# Tuning a minibinder against 8-oxo-dGTP diphosphatase

The target is 8-oxo-dGTP diphosphatase from Oceanospirillales.

Target sequence: MTATASELTPTVVRVAVGVLVNDQRQVLIARRAAHQHQGGRWEFPGGKIEGRENLAEALTREFAEEVGLVLDIPADLAPWQVIEHDYGDKRVCLEVAQIGAYSGQPEGREGQEVRWMPVQALNPEEFPAANISIIEALQADCA

Starting minibinder: QMSSMEYWRKIMDEAFEIAKSKGLKPIELIFGQRKNGFIVAMRLTGPKKDIYLRAKSPEELIEKLEKQ

The predicted pose of the binder on its target:
């Protein structure tokens, strides 16, 4: 019996992250509609890249499921940023794409609070630590 | 021909392998297309202190890791 991947070689979990910026330099963020008023942290829409999905397919699915948007992105969408963290037993690879074209009106289809936030108003302390470099890069590029 | 994501995956795996072979614990690796050019950053835990490497290409990162 062979050992599992986590005992010999860390499994890499791929996660798609969508940074959707509108014409007013606002980015779409979401926060679980937790029962707590000071609730969870803000996030960019996204999730695990599953099965044989590529980045574009995962983002298309996640944005439709989570916020009800239809994205207009190329099938061969390249990530704007790739961030990999090594947790020892696994590595998590965030494939981060900027998105500028979409249709529909965003809504929290899974009960989350959804908001357009000016890019320069993003506060990294309100996001998970893994997203800090995304915010810093976005603010530097949009400045 | 290798896509940019496949190339980045290959280099990221190589970077982690080099770091571990030198007794360094990799924590975070970033490849990014920025307004002012390509950026690579890597944070590692060494035996004495944390190490932060920056590079303007995947190849430069590998060179810096080899010198650790």

Nothing here has been measured at the bench: the structures and the effects on binding are all computed predictions.

## 1. I27A

The starting design is the first incumbent, the one to beat. Ile27, in its first strand, makes a backbone hydrogen bond with target Asp86. With alanine there, the design ranks worse.

Ala27 only grazes the target, and binder Glu28 loses its hydrogen bond to target His85. Branched side chains favor strands, so isoleucine may hold this stretch in shape.

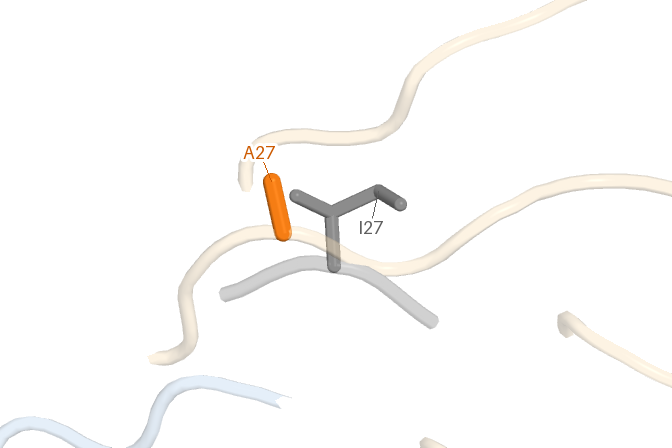
I27A, with the old side chain gray and the new one orange; target residues, blue in close-ups, are too distant to appear here. The close-ups each come from a single predicted structure, whose polar contacts are dashed; some don't hold up in repeat predictions, and the text doesn't count them.

## 2. F16E

Phe16, on the binder's first helix, rests against target Glu84 and Arg91. A glutamate version is predicted to bind worse.

Glu16 forms a salt bridge with target Arg91, but binder Asp13 loses its own. The new acid also sits near target Glu84, so packing has probably been traded for repulsion.

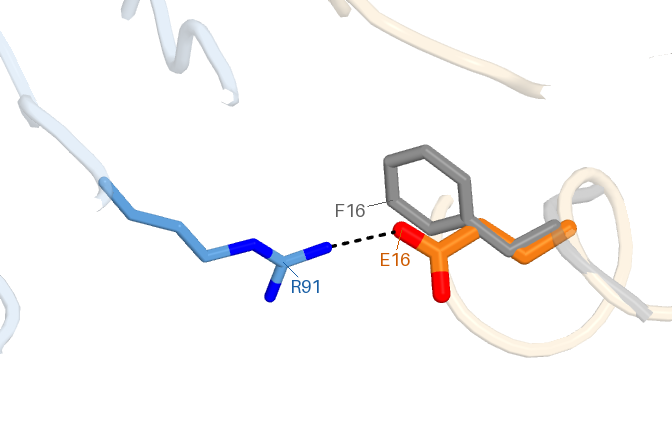
F16E beside target Arg91, with the old binder laid onto the new pose.

## 3. L29A+R34K

Binder Leu29 pairs its backbone with target Glu84, while the loop residue Arg34 hydrogen-bonds to target Gln81 and touches Ala137. Mutating both gives a design that ranks far worse.

Ala29 keeps the backbone bond, but Lys34 loses both of arginine's contacts. Either mutation could contribute to the drop.

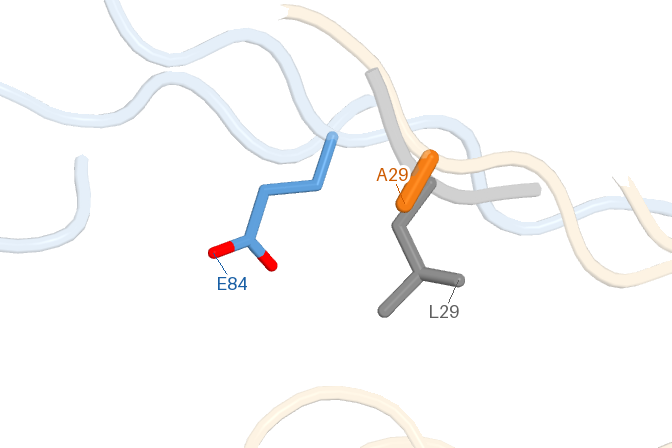
L29A next to target Glu84.

## 4. M12N

Met12, on the first helix, lies against target Val82 and Glu84. The asparagine design is predicted to bind far worse.

Asn12 hydrogen-bonds to Glu84 but leaves Val82, and the salt bridge from binder Lys20 to target Asp86 disappears. A neutral hydrogen bond seems poor compensation for lost hydrophobic packing.

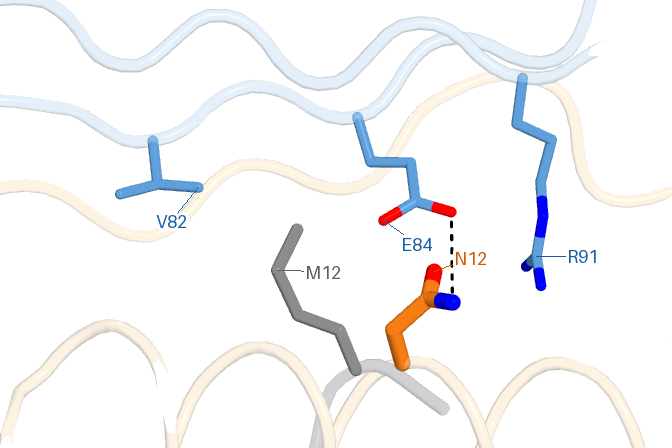
M12N among target Val82, Glu84 and Arg91.

## 5. K20N+E28N

The helix residue Lys20 pairs with target Asp86, and the strand residue Glu28 touches target Ile83 and hydrogen-bonds to His85. With asparagine at both, the design ranks far worse.

Asn20 has no lasting contact, and Asn28 merely leans on His85. The shorter side chains probably lack reach, though their effects cannot be separated.

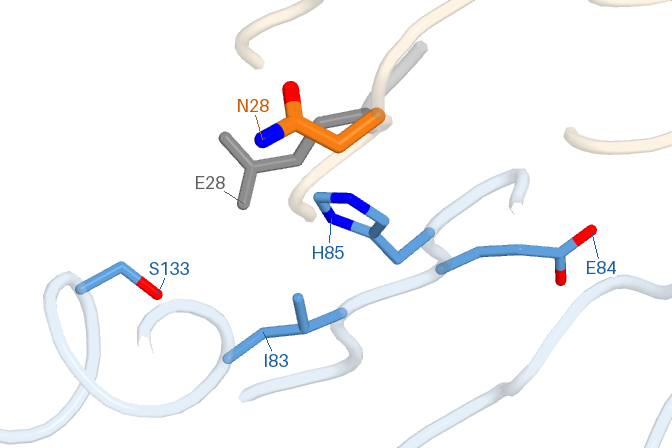
E28N with target Ile83, Glu84, His85 and Ser133.

## 6. R34K

This design changes only binder Arg34, the partner of target Gln81 and Ala137. It is predicted to bind worse.

Lys34 finds no stable partner, and neighboring Lys35 lets go of target Asp141. Since the charge is unchanged, arginine's broad, hydrogen-bonding tip is probably what secures the loop.

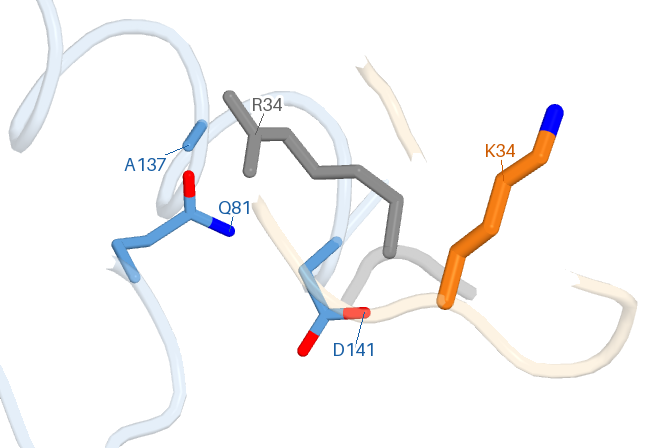
R34K near target Gln81, Ala137 and Asp141.

## 7. L29R+G32Y

In the binder's strand, Leu29 bonds to the backbone of target Glu84, and Gly32 just brushes target Trp80 and Gln81. The double mutant ranks far worse.

Arg29 adds a salt bridge to Glu84 but approaches the target's positive Arg91, while Tyr32 meets Gln81. The pose shifts and binder Met12 loses its packing, suggesting that the added bulk fits poorly.

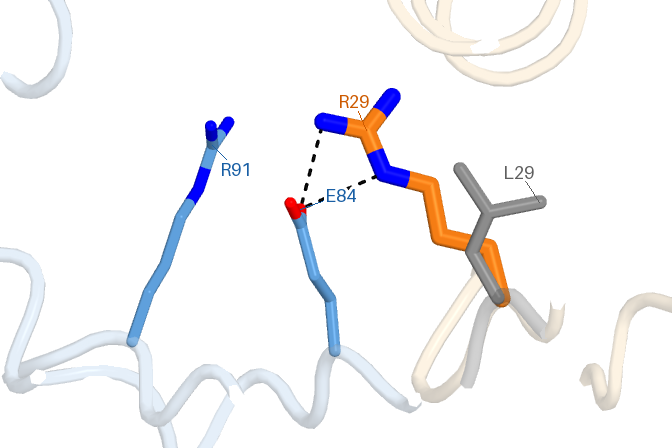
L29R beside target Glu84 and Arg91.

## 8. R9K

Arg9, on the first helix, forms a salt bridge with target Glu84, close to target Arg91. Lysine leaves the design ranking worse.

Lys9 makes no consistent contact. Losing the bridge apparently costs more than escaping the nearby positive charge saves.

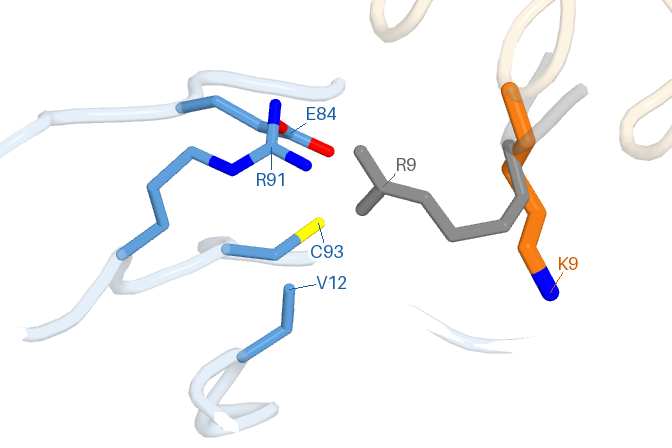
R9K with target Val12, Glu84, Arg91 and Cys93.

## 9. M12Q

Glutamine replaces binder Met12, which packs against target Val82 and Glu84. This design is predicted to bind far worse.

Like asparagine, Gln12 hydrogen-bonds to Glu84 and gives up Val82, and binder Lys20 again loses its bridge. Glutamine is about as long as methionine, so length alone is unlikely to be the problem.

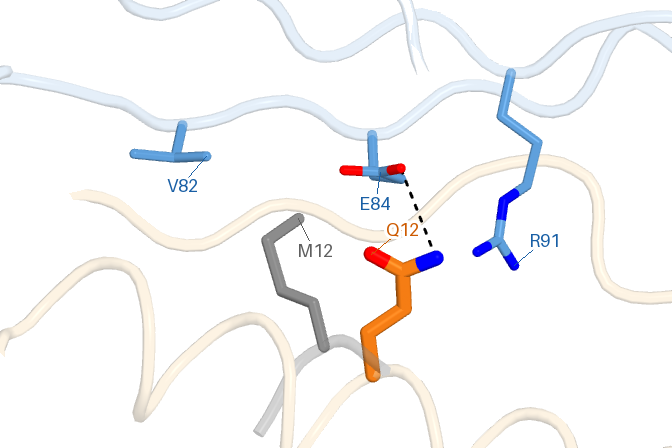
M12Q among target Val82, Glu84 and Arg91.

## 10. M12Y+F16R

Together, binder Met12 and Phe16 cover target Val82, Glu84 and Arg91. Changing both produces a design that ranks far worse.

Tyr12 keeps only the Glu84 contact. Arg16 bridges to target Asp86 but sits near Arg91, and binder Lys20 loses its own Asp86 bridge. Lost packing and charge repulsion may both play a part.

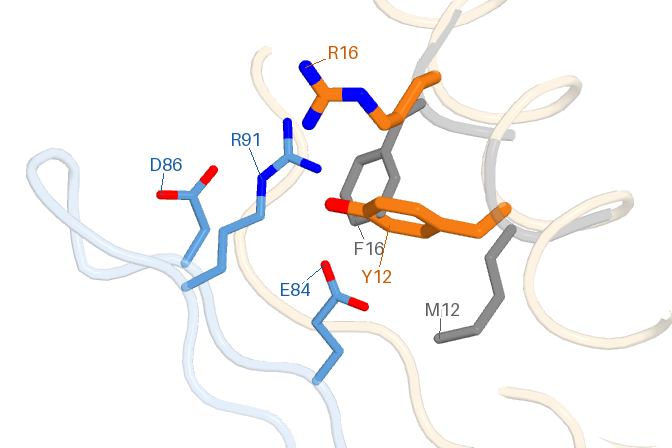
M12Y+F16R near target Glu84, Asp86 and Arg91, with the old binder laid onto the new pose.

## 11. M5K

Met5, early in the first helix, touches target Val82 and Glu95. The lysine design ranks about the same, and the incumbent stays.

Lys5 instead lies against target Arg14, despite their like charges. New contacts, from binder Trp8 to target Glu95 and from binder Gln33 to target Gln81, may offset the loss.

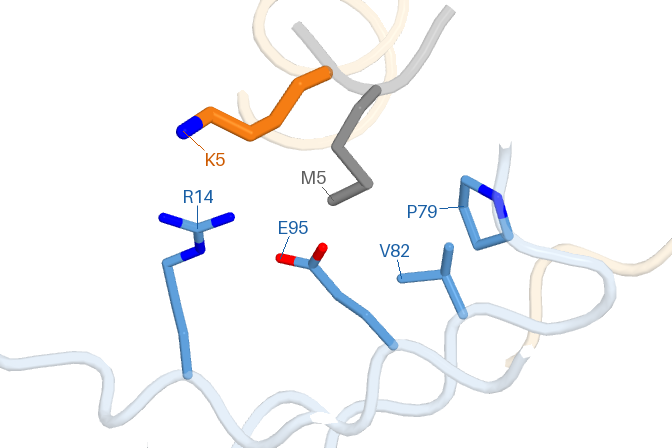
M5K with target Arg14, Pro79, Val82 and Glu95.

## 12. M12R

Arginine now takes the place of binder Met12, over target Val82 and Glu84. The design is predicted to bind better and becomes the incumbent, so M12R carries forward.

Arg12 takes over the Glu84 salt bridge from binder Arg9, although target Arg91 is close. Binder Trp8 gains packing against target Glu84 and Cys93, and the backbone of binder Pro26 bonds to Arg91. Arginine also gives up Val82, but its charge plausibly repays that loss in a way the neutral replacements cannot.

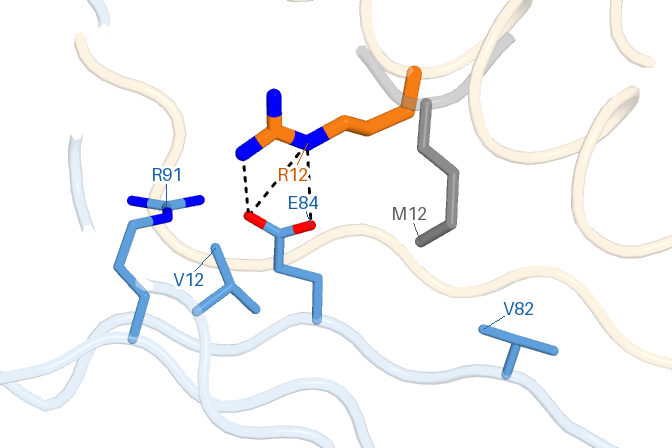
M12R among target Val12, Val82, Glu84 and Arg91.

## 13. I27L+E28R

Binder Ile27 pairs with the backbone of target Asp86, and its neighbor Glu28 contacts target Ile83 and His85. This design ranks worse than the new incumbent.

Leu27 keeps the backbone bond and adds packing, whereas Arg28 hardly engages the target. The lost His85 hydrogen bond is a likely cause, though neither mutation is tested alone.

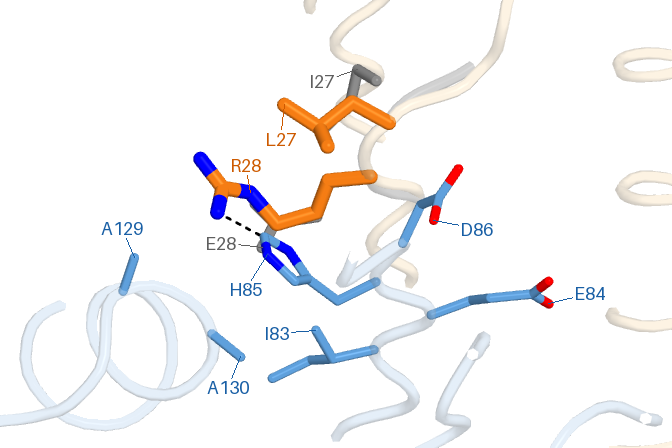
I27L+E28R along target Ile83, Glu84, His85 and Asp86.

## 14. G32A

Gly32, in the binder's strand, makes only glancing contact with target Trp80 and Gln81. With alanine, predicted binding is essentially unchanged, and the mutation is not kept.

The new methyl group meets Gln81, while binder Arg34 swaps its Gln81 hydrogen bond for a salt bridge with target Asp141. Gains and losses appear to cancel.

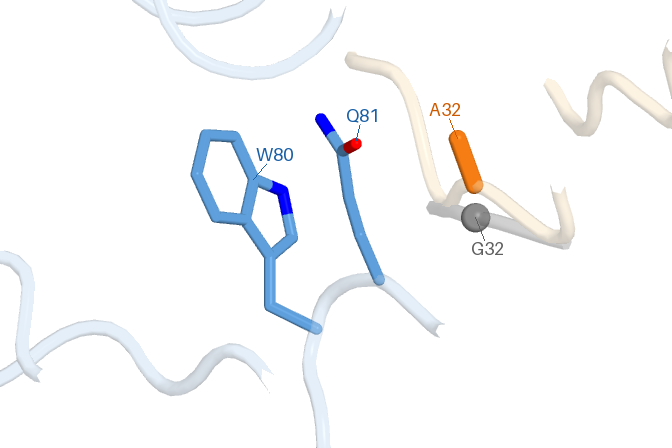
G32A beside target Trp80 and Gln81.

## 15. F31L

Binder Phe31 shares a backbone hydrogen bond with target Val82. The leucine design ranks about level with the incumbent, which stays.

Leu31 preserves that bond and packs against Val82, while binder Trp8 loses some contacts. The backbone may matter more here than the choice between these hydrophobic side chains.

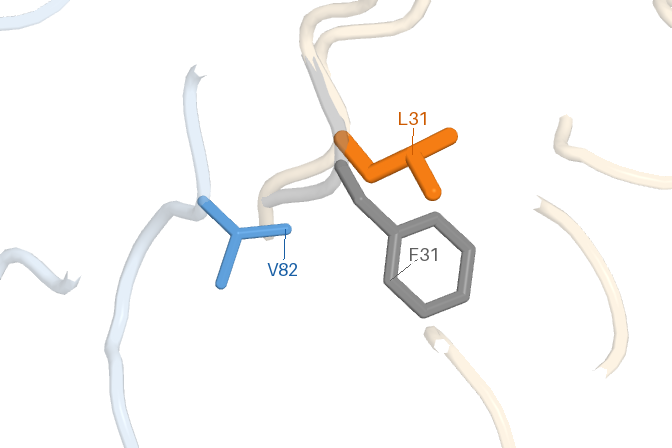
F31L next to target Val82.

## 16. P26N+I30Q

In the binder's strand, Pro26 bonds through its backbone to target Arg91, and Ile30 rests on target Ile83 and Ser133. The mutant is predicted to bind far worse.

Gln30 keeps the packing and adds hydrogen bonds to target Gln81 and Ser133, but Asn26 loses the Arg91 bond and binder Trp8 leaves target Val82 and Glu84. Losing proline's rigidity or burying a polar group could be responsible.

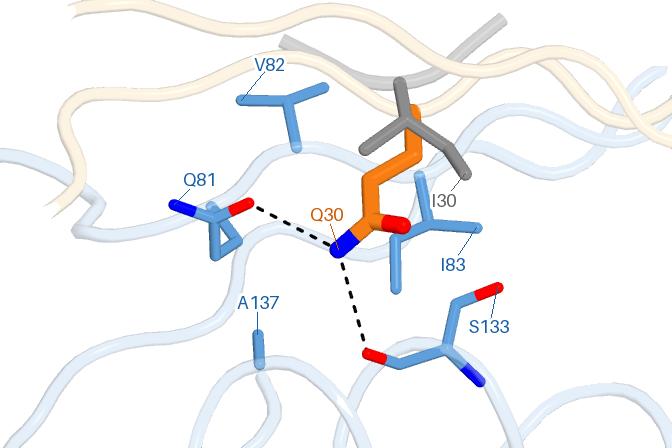
I30Q with target Gln81, Ile83 and Ser133.

## 17. W8F+F38L

Trp8, on the first helix, covers target Val82, Glu84 and Cys93, while Phe38, in the binder's second strand, has no regular target contact. The design ranks better and becomes the incumbent.

Phe8 retains Val82 and Glu84, Leu38 stays off the interface, and binder Gln33 gains packing against target Trp80. The contacts do not clearly explain the gain, and neither mutation can be credited alone.

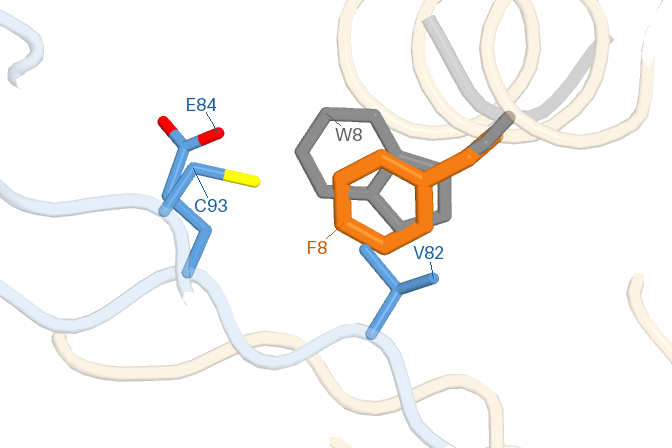
W8F among target Val82, Glu84 and Cys93.

## 18. E28Q+F31L

Binder Glu28 touches target Ile83 and hydrogen-bonds to His85, while binder Phe31 pairs with the backbone of target Val82. This design is predicted to bind about as well as the incumbent and does not replace it.

Both new residues preserve those contacts. Position 28 therefore seems to need reach and hydrogen bonding more than a negative charge.

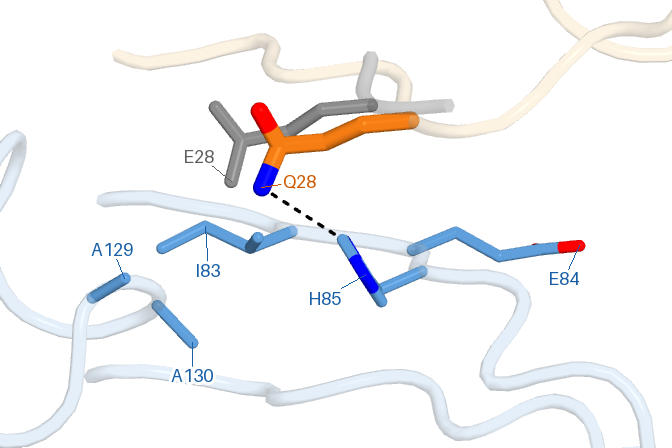
E28Q with target Ile83, Glu84 and His85.

## The final design and what the target wants

The best design is number 17, which carries W8F+M12R+F38L. It ranks better than the start, and its interface is predicted with confidence.

Final sequence: QMSSMEYFRKIRDEAFEIAKSKGLKPIELIFGQRKNGLIVAMRLTGPKKDIYLRAKSPEELIEKLEKQ

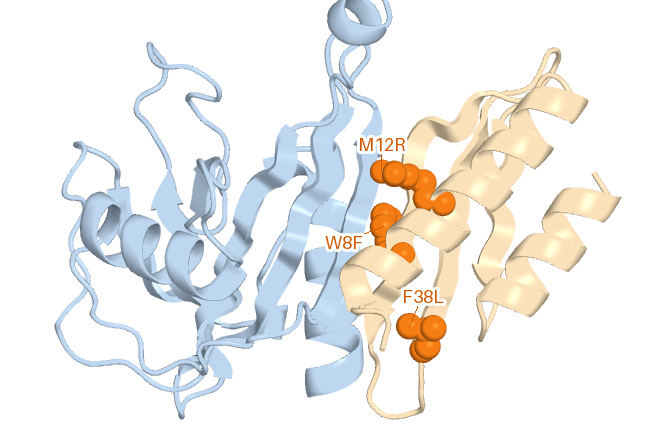
The final complex, with the target pale blue, the binder pale orange and the side chains of W8F+M12R+F38L as orange spheres.

The predictions favor a binder strand that pairs with the target's own: binder Ile27, Leu29, Phe31 and Gln33 make backbone bonds to target Asp86, Glu84, Val82 and Trp80, respectively. Along the binder strand, isoleucine is preferred to alanine at 27, and Ile30 covers target Ile83. Glutamate or glutamine at 28 reaches target His85, position 31 accepts phenylalanine or leucine, and 32 accepts glycine or alanine. In the following loop, arginine is preferred at 34.

On the binder's helix, the predictions favor arginine at 12 to pair with target Glu84, flanked by aromatic rings at 8 and 16. Position 5 tolerates lysine.

They disfavor neutral amides at 12, glutamate at 16, and lysine for arginine at 34 or, in the starting design, at 9. Paired mutations that enlarge 29 and 32, shorten 20 and 28, or make 26 and 30 polar also rank far worse. On this surface, a new hydrogen bond or salt bridge has to be weighed against the packing it displaces.